The target is a phosphatidylethanolamine-binding protein from unclassified Bdellovibrionales.

Target sequence: MQLQSDALDYEGRFDSRYTCDLDNSSPELRWDDPPEGTRSFAVVAEDLDHRTGPFTHWLIYRIPPQIRHLPAGIPAQESLPNGIRQGLNGFGKLGYTGPCPPYQDRAHHYRVRIFALSEDPEIPARITREALLERLKPLTLAEGELFGEYARIAKKAG

Starting binder sequence: GMSKEEQKEEIRRLLKEVYVEEGKPSSPGDDMMEELKDELKDEKFRKWSIAFLRFRLEELRRKKQ

Here is the predicted structure of the unmutated complex.
């Protein structure tokens, strides 16, 4: 199962529209060929270069099994149409918060994972990453992933 | 553009059609509208929902070919 997004350029860098430097909008996601028996999907996005270990940027789950595409700009809400739900990110907010590494850091590397699940489990809104991953582990039929990077352009002082 | 009530009715219609295309009754669409009543107060949410559901319907109908 392959995960893709138009939010990344040919070198794997996030367009600033999907980061704290502009719109902070969630990226469009596409995937293909989930295993037979898939009953739902979940997506987890993380900053792999955060000082305290992987840092949660996005949890979205209970995605219906026929879906192969999520449009950009998903609202920061607990519940979405068609039963889709979002959890809390590491900023304590619902839904997506884009890359926002410190200006002094080199590019941070982000991982977006999609899980094809054998069930559509009851997962409450506002779940945390750790709680979500524990529920997904026994249900996961397949995974897909994509990597992106982002570094902020230093602001010029007056 | 569409008024708030027009956007809500469009979302209801699309959601019911999506459930039918998924092989389900359409009545869960009304239950979903009630579940989303607070979210539906937000215009950004209504616009995104319409775009999402229209794309979803197009995808479901394409696979029937």
């Amino acid at each position: 199962m392959q995960l893709q997004s138009d939010a990344l350029d040919y070198e794997g860098r996030f367009d600033s529209r999907y980061t704290c430097d502009l719109d902070n909008s969630s990226p469009e996601l596409r995937w293909d060929d989930p295993p037979e028996g898939t009953r739902s999907f979940a997506v987890v996005a993380e900053d792999l270069d955060h000082r305290t270990g992987p840092f949660t940027h996005w949890l979205i789950y209970r995605i219906p099994p026929q879906i192969r595409h999520l449009p950009a700009g998903i609202p920061a809400q607990e519940s979405l149409p068609n039963g889709i739900r979002q959890g809390l990110n590491g900023f304590g907010k619902l839904g997506y918060t884009g890359p926002c590494p410190p200006y002094q850091d080199r590019a941070h590397h982000y991982r977006v994972r999609i899980f094809a699940l054998s069930e559509d489990p009851e997962i409450p809104a506002r779940i945390t990453r750790e709680a979500l991953l524990e529920r997904l582990k026994p249900l996961t039929l397949a995974e897909g992933e994509l990597f992106g990077e982002y570094a902020r352009i230093a602001k010029k002082a007056g | 553009g569409m008024s708030k009530e027009e956007q809500k009715e469009e979302i209801r219609r699309l959601l019911k059609e999506v459930y039918v295309e998924e092989g389900k009754p359409s009545s869960p669409g009304d239950d979903m509208m009630e579940e989303l009543k607070d979210e539906l107060k937000d215009e950004k949410f209504r616009k995104w929902s319409i775009a999402f559901l229209r794309f979803r319907l197009e995808e479901l109908r394409r696979k029937k070919q």

Every structure and binding outcome here is a computed prediction, and none has been measured in the laboratory.

## Design 1: position 45

Q: The binder's F45, on helix 3, rests against target P75, Q77, L80 and P81. What does F45→I do?

A: It underperforms the starting design in silico. No reliable bound arrangement emerges, so new contacts cannot be read. A smaller, branched side chain probably cannot cover this patch as the ring does. The start remains the incumbent.

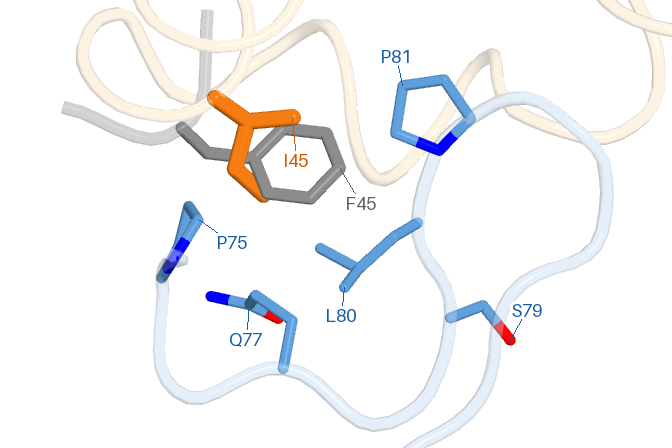
F45→I beside target P75, Q77, L80 and P81, with the old side chain gray, the new one orange and target residues blue. These views use one predicted model apiece and draw its polar contacts as dashes; some don't hold up in repeat predictions, and the text doesn't count them.

## Design 2: position 56

Q: Binder R56, also on helix 3, hydrogen-bonds to target Q66 and its backbone, and leans on Q66 and I67. How does R56→Y compare?

A: Predicted affinity is much higher, and this becomes the incumbent. Tyrosine keeps a hydrogen bond to Q66 and lies against target P64 and I67, while binder M32 and L60 gain contact with target N82 and Q66, respectively. A ring with a polar tip plausibly suits this partly greasy, partly polar surface.

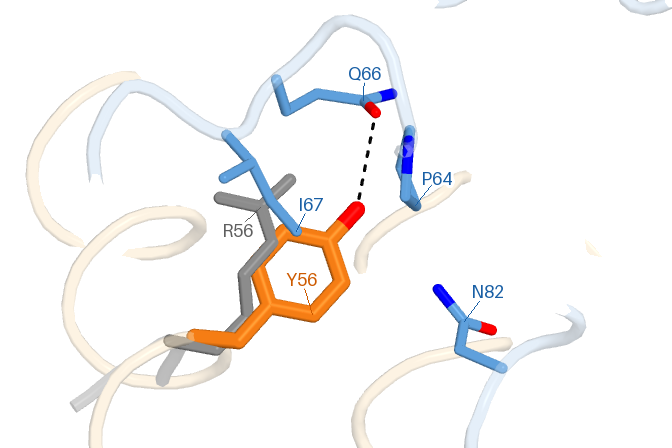
R56→Y with target P64, Q66 and I67.

## Design 3: positions 18, 36 and 52

Q: Binder V18 grazes target N82, L36 touches target S79 and L80, and F52 sits on target I67, P71 and I84. What follows from V18→L + L36→I + F52→M?

A: The design ranks far lower and is dropped. L18 still only grazes N82, I36 trades L80 for P81, and M52 leaves its hydrophobic partners for target P81 and N82. Losing the ring at 52 is a plausible cause, though the mutations are not separated.

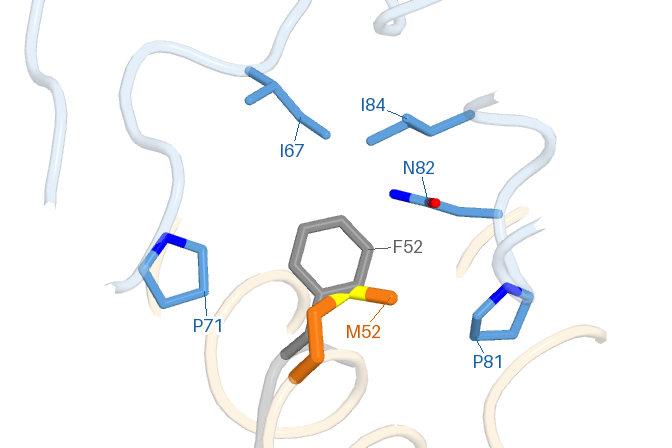
F52→M with target I67, P71, P81, N82 and I84.

## Design 4: positions 22, 32 and 63

Q: Binder E22 skims target P64, Q66 and N82, and M32 contacts N82. Binder K63 hydrogen-bonds to the Q66 backbone but lies near the like charge of target R68. What about E22→Y + M32→N + K63→Y?

A: This set is expected to hurt badly and is discarded. The binder has no dependable placement, leaving the cause open. Any relief of charge repulsion at 63 is apparently outweighed.

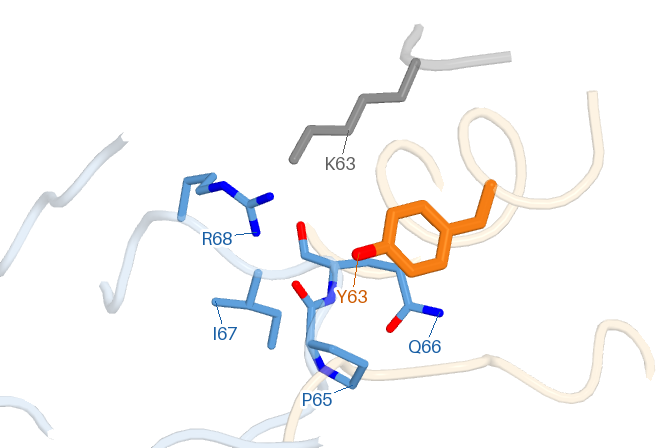
K63→Y, laid onto the incumbent's pose, near target Q66 and R68.

## Design 5: positions 19, 36 and 49

Q: Binder Y19 meets target N82, L36 meets target S79 and L80, and S49 meets target P81. How does Y19→T + L36→I + S49→D fare?

A: It underperforms severely in silico, and the incumbent stays. The prediction settles on no trustworthy pose. A carboxylate against proline could be costly, but either of the other mutations may contribute.

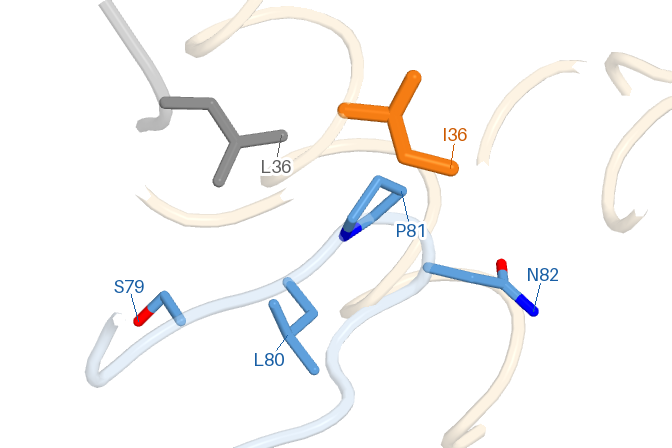
L36→I, laid onto the incumbent's pose, beside target S79, L80 and P81.

## Design 6: position 56

Q: Binder Y56 spans target P64 and I67 and hydrogen-bonds to target Q66. What happens with Y56→T?

A: The modelled interface deteriorates, so tyrosine stays. Threonine touches only I67, and binder K63 loses its bond to the Q66 backbone. Threonine has a hydroxyl too, but probably lacks the ring's reach and surface.

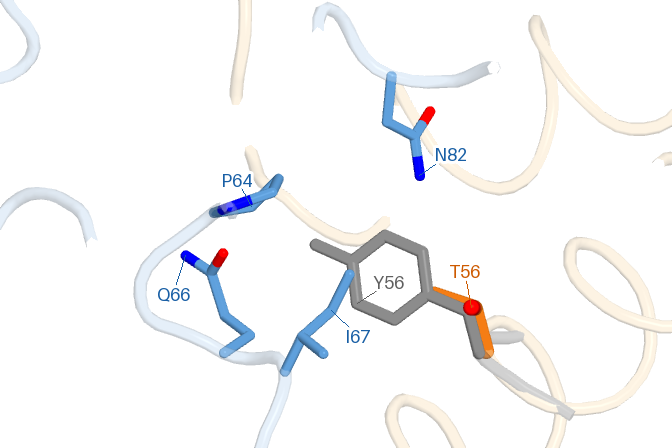
Y56→T with target P64, Q66 and I67.

## Design 7: position 49

Q: Binder S49, on helix 3, lies against target P81. What is the effect of S49→A?

A: Predicted affinity is essentially unchanged, and serine is retained. Alanine only brushes P81, which binder F52 now contacts, while binder W48 and Y56 lose target P71 and P64, respectively. The serine hydroxyl seems dispensable.

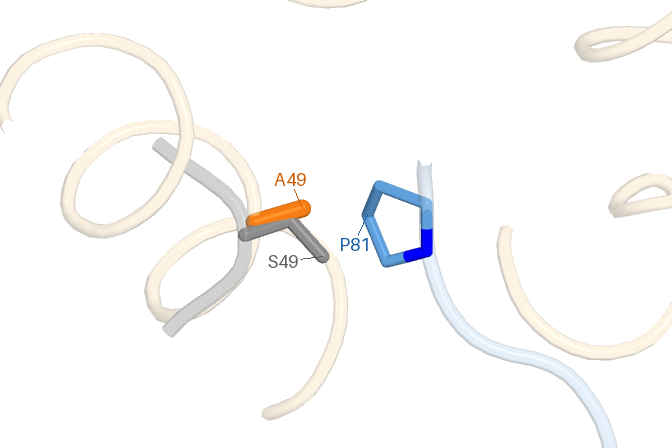
S49→A beside target P81.

## Design 8: position 51

Q: Binder A51, on helix 3, makes no lasting contact with the target. What comes of A51→I?

A: It outperforms the incumbent by a wide margin in silico and replaces it. Isoleucine reaches target P71. Binder W48 gains a hydrogen bond to that proline's backbone while releasing target P81, and binder F55 and F52 pick up P71 and P81, respectively. The larger hydrophobic group likely fills space beside the proline ring and helps seat its neighbours.

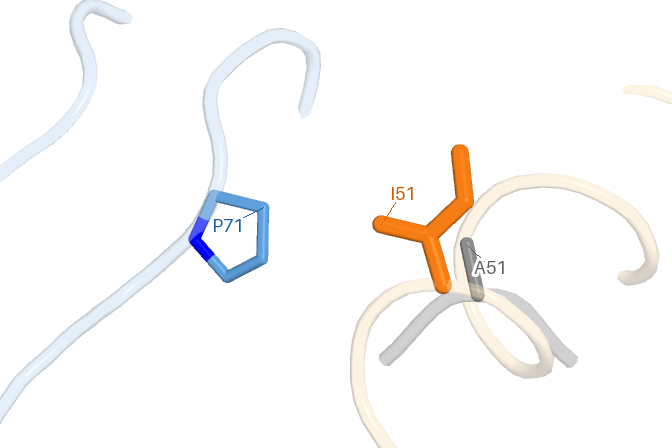
A51→I beside target P71.

## Design 9: positions 9, 28 and 55

Q: Binder E9 and P28 have no persistent target partners, while F55 covers target H69 and P71. Where does E9→K + P28→A + F55→N rank?

A: It ranks higher, and all three mutations carry forward. K9 and A28 remain out of contact, N55 only skims H69 and P71, and binder Y56 loses target P64 and N82. The contacts do not explain the gain. Altered charge or helix stability might, but no single mutation can be credited.

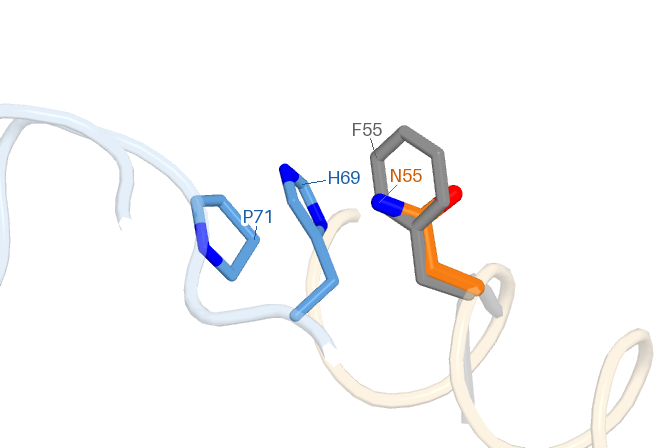
F55→N with target H69 and P71.

## Design 10: positions 48, 49 and 53

Q: Binder W48 hydrogen-bonds to the backbone of target P71 and A72 and nestles against P71, I74, P75 and L80. Binder S49 and L53 lightly touch target P81, and L53 also N82. What does W48→I + S49→V + L53→W do?

A: Predicted affinity is far lower, and the set is rejected. No convincing complex is modelled. Isoleucine has neither tryptophan's broad face nor its ring NH, making position 48 the natural suspect, though extra bulk at 49 or 53 could also interfere.

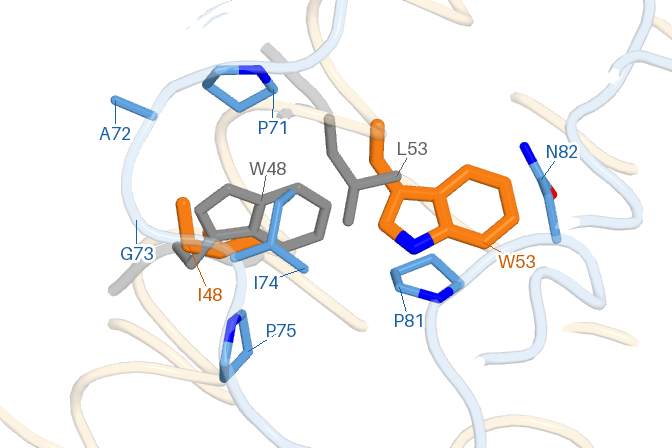
W48→I and L53→W with target P71, A72, I74, P75, P81 and N82.

## Design 11: position 15

Q: Binder L15, on helix 1, just reaches target P81 and N82. How does L15→Y compare?

A: The mutation is expected to hurt, and leucine stays. Tyrosine does settle on P81, but binder L36 loses target L80 and P81, and binder W48 loses L80. The added bulk may displace more useful packing.

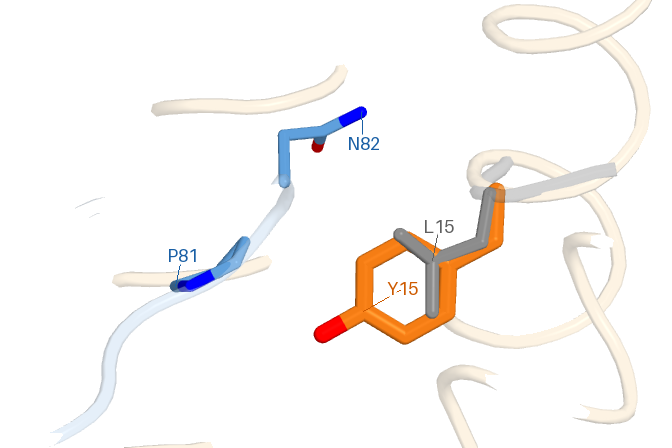
L15→Y with target P81 and N82.

## Design 12: position 22

Q: Binder E22 makes glancing contact with target P64, Q66 and N82. What about E22→L?

A: The two designs rank about level, so the incumbent holds. Leucine merely grazes Q66. Binder Y19 gains a hydrogen bond to N82 and Y56 regains P64 and N82, but W48 loses its bond to target A72. These shifts may cancel.

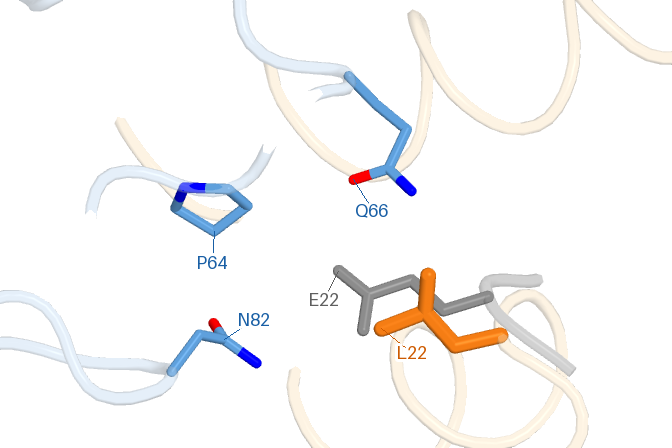
E22→L with target P64, Q66 and N82.

## Design 13: positions 18, 32 and 44

Q: Binder V18 brushes target N82, M32 rests on it, and K44 has no regular target partner. What results from V18→M + M32→F + K44→E?

A: The modelled interface deteriorates sharply, and nothing is kept. M18 and F32 both press on N82, F32 adds target G83, and E44 stays out of contact. Binder L36 loses target L80 and P81, and binder E59 loses target R68. Crowding around N82 is one possibility, but the charge reversal is not tested alone.

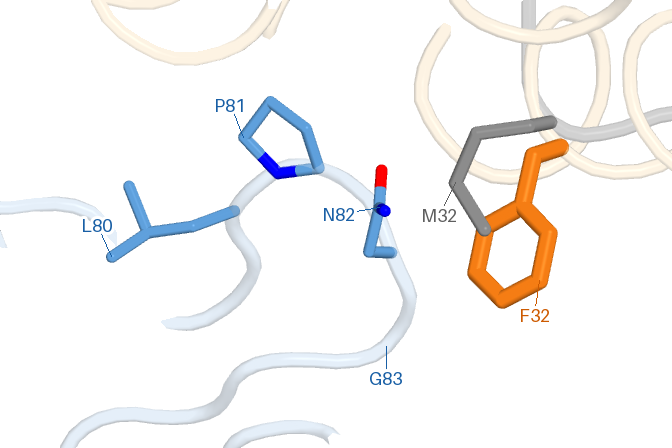
M32→F with target L80, P81, N82 and G83.

## Design 14: position 51

Q: Binder I51 sits against target P71. How does I51→Q fare?

A: It underperforms in silico, so isoleucine remains. Glutamine finds no stable partner, and binder W48 loses its bonds to the target's P71 and A72 backbone, along with its contact with L80. Since alanine also fails to reach P71, the position seems to need both size and hydrophobicity.

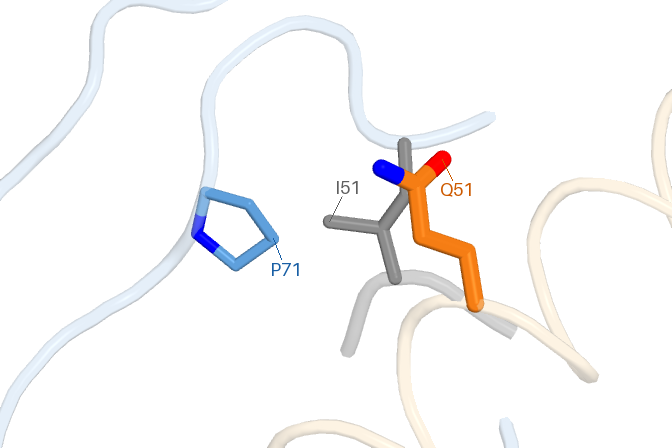
I51→Q beside target P71.

## Design 15: position 56

Q: In the incumbent, binder Y56 hydrogen-bonds to target Q66 and lies on Q66 and I67. What does Y56→Q bring?

A: Predicted affinity is lower, and tyrosine is kept. Glutamine still touches I67 but hydrogen-bonds to target N82 instead, and binder E59 loses target R68. Arginine, threonine and glutamine can all hydrogen-bond, so tyrosine's advantage probably involves its ring.

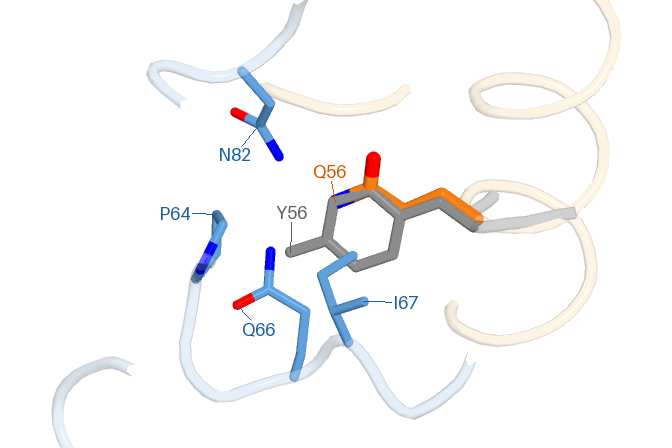
Y56→Q with target Q66, I67 and N82.

## Design 16: position 19

Q: Binder Y19, on helix 1, leans on target N82. What happens with Y19→F?

A: In silico it performs about the same, and the incumbent stands. Phenylalanine touches N82 more lightly, suggesting that the hydroxyl contributes little.

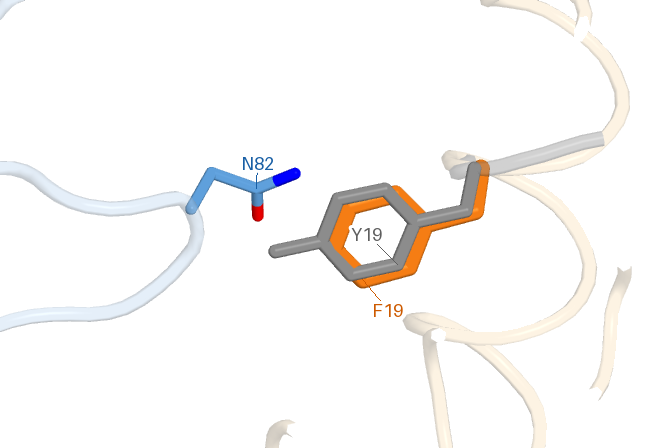
Y19→F beside target N82.

## Design 17: position 36

Q: Binder L36, on helix 2, lies along target S79, L80 and P81. Where does L36→F rank?

A: It ranks lower, and leucine stays. Phenylalanine keeps L80 and P81 but loses S79, and binder E59 loses target R68. Leucine's shape probably fits this strand better than a rigid ring does.

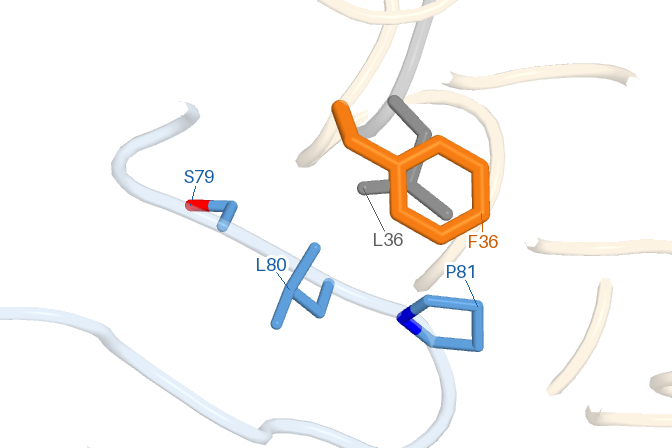
L36→F with target S79, L80 and P81.

## What the predictions favor

The best binder overall is design 9, which carries E9→K + P28→A + A51→I + F55→N + R56→Y. It ranks far higher than the start, and its interface is predicted with confidence.

Final binder sequence: GMSKEEQKKEIRRLLKEVYVEEGKPSSAGDDMMEELKDELKDEKFRKWSIIFLRNYLEELRRKKQ

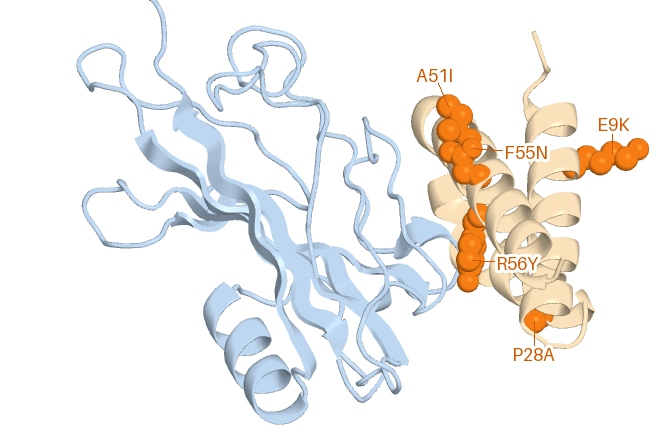
The final complex, with the target pale blue, the binder pale orange and side chains that differ from the start as orange spheres.

The predictions favor a largely aromatic face on binder helix 3, set against the target's proline-rich loops and neighbouring strands. F45 covers target P75, L80 and P81, W48 combines broad packing with hydrogen bonds to the target backbone, and F52 bridges target I67, P71, P81 and I84. Replacements for W48 and F52 appear only in combinations, so their importance is less certain. The clearest preferences are a sizeable hydrophobic residue at binder 51, facing target P71, and tyrosine at binder 56, facing target Q66 and I67.

On helix 2, leucine is favored at 36, beside a salt bridge from binder E35 to target R85 that is never varied. Binder positions 19, 22 and 49 each tolerate a substitution, and 55 need not be aromatic.

The predictions disfavor shrinking the rings at binder 45 or 56, making 51 polar, and adding aromatic bulk at 15 or 36, where a larger side chain costs existing contacts along target S79 to P81.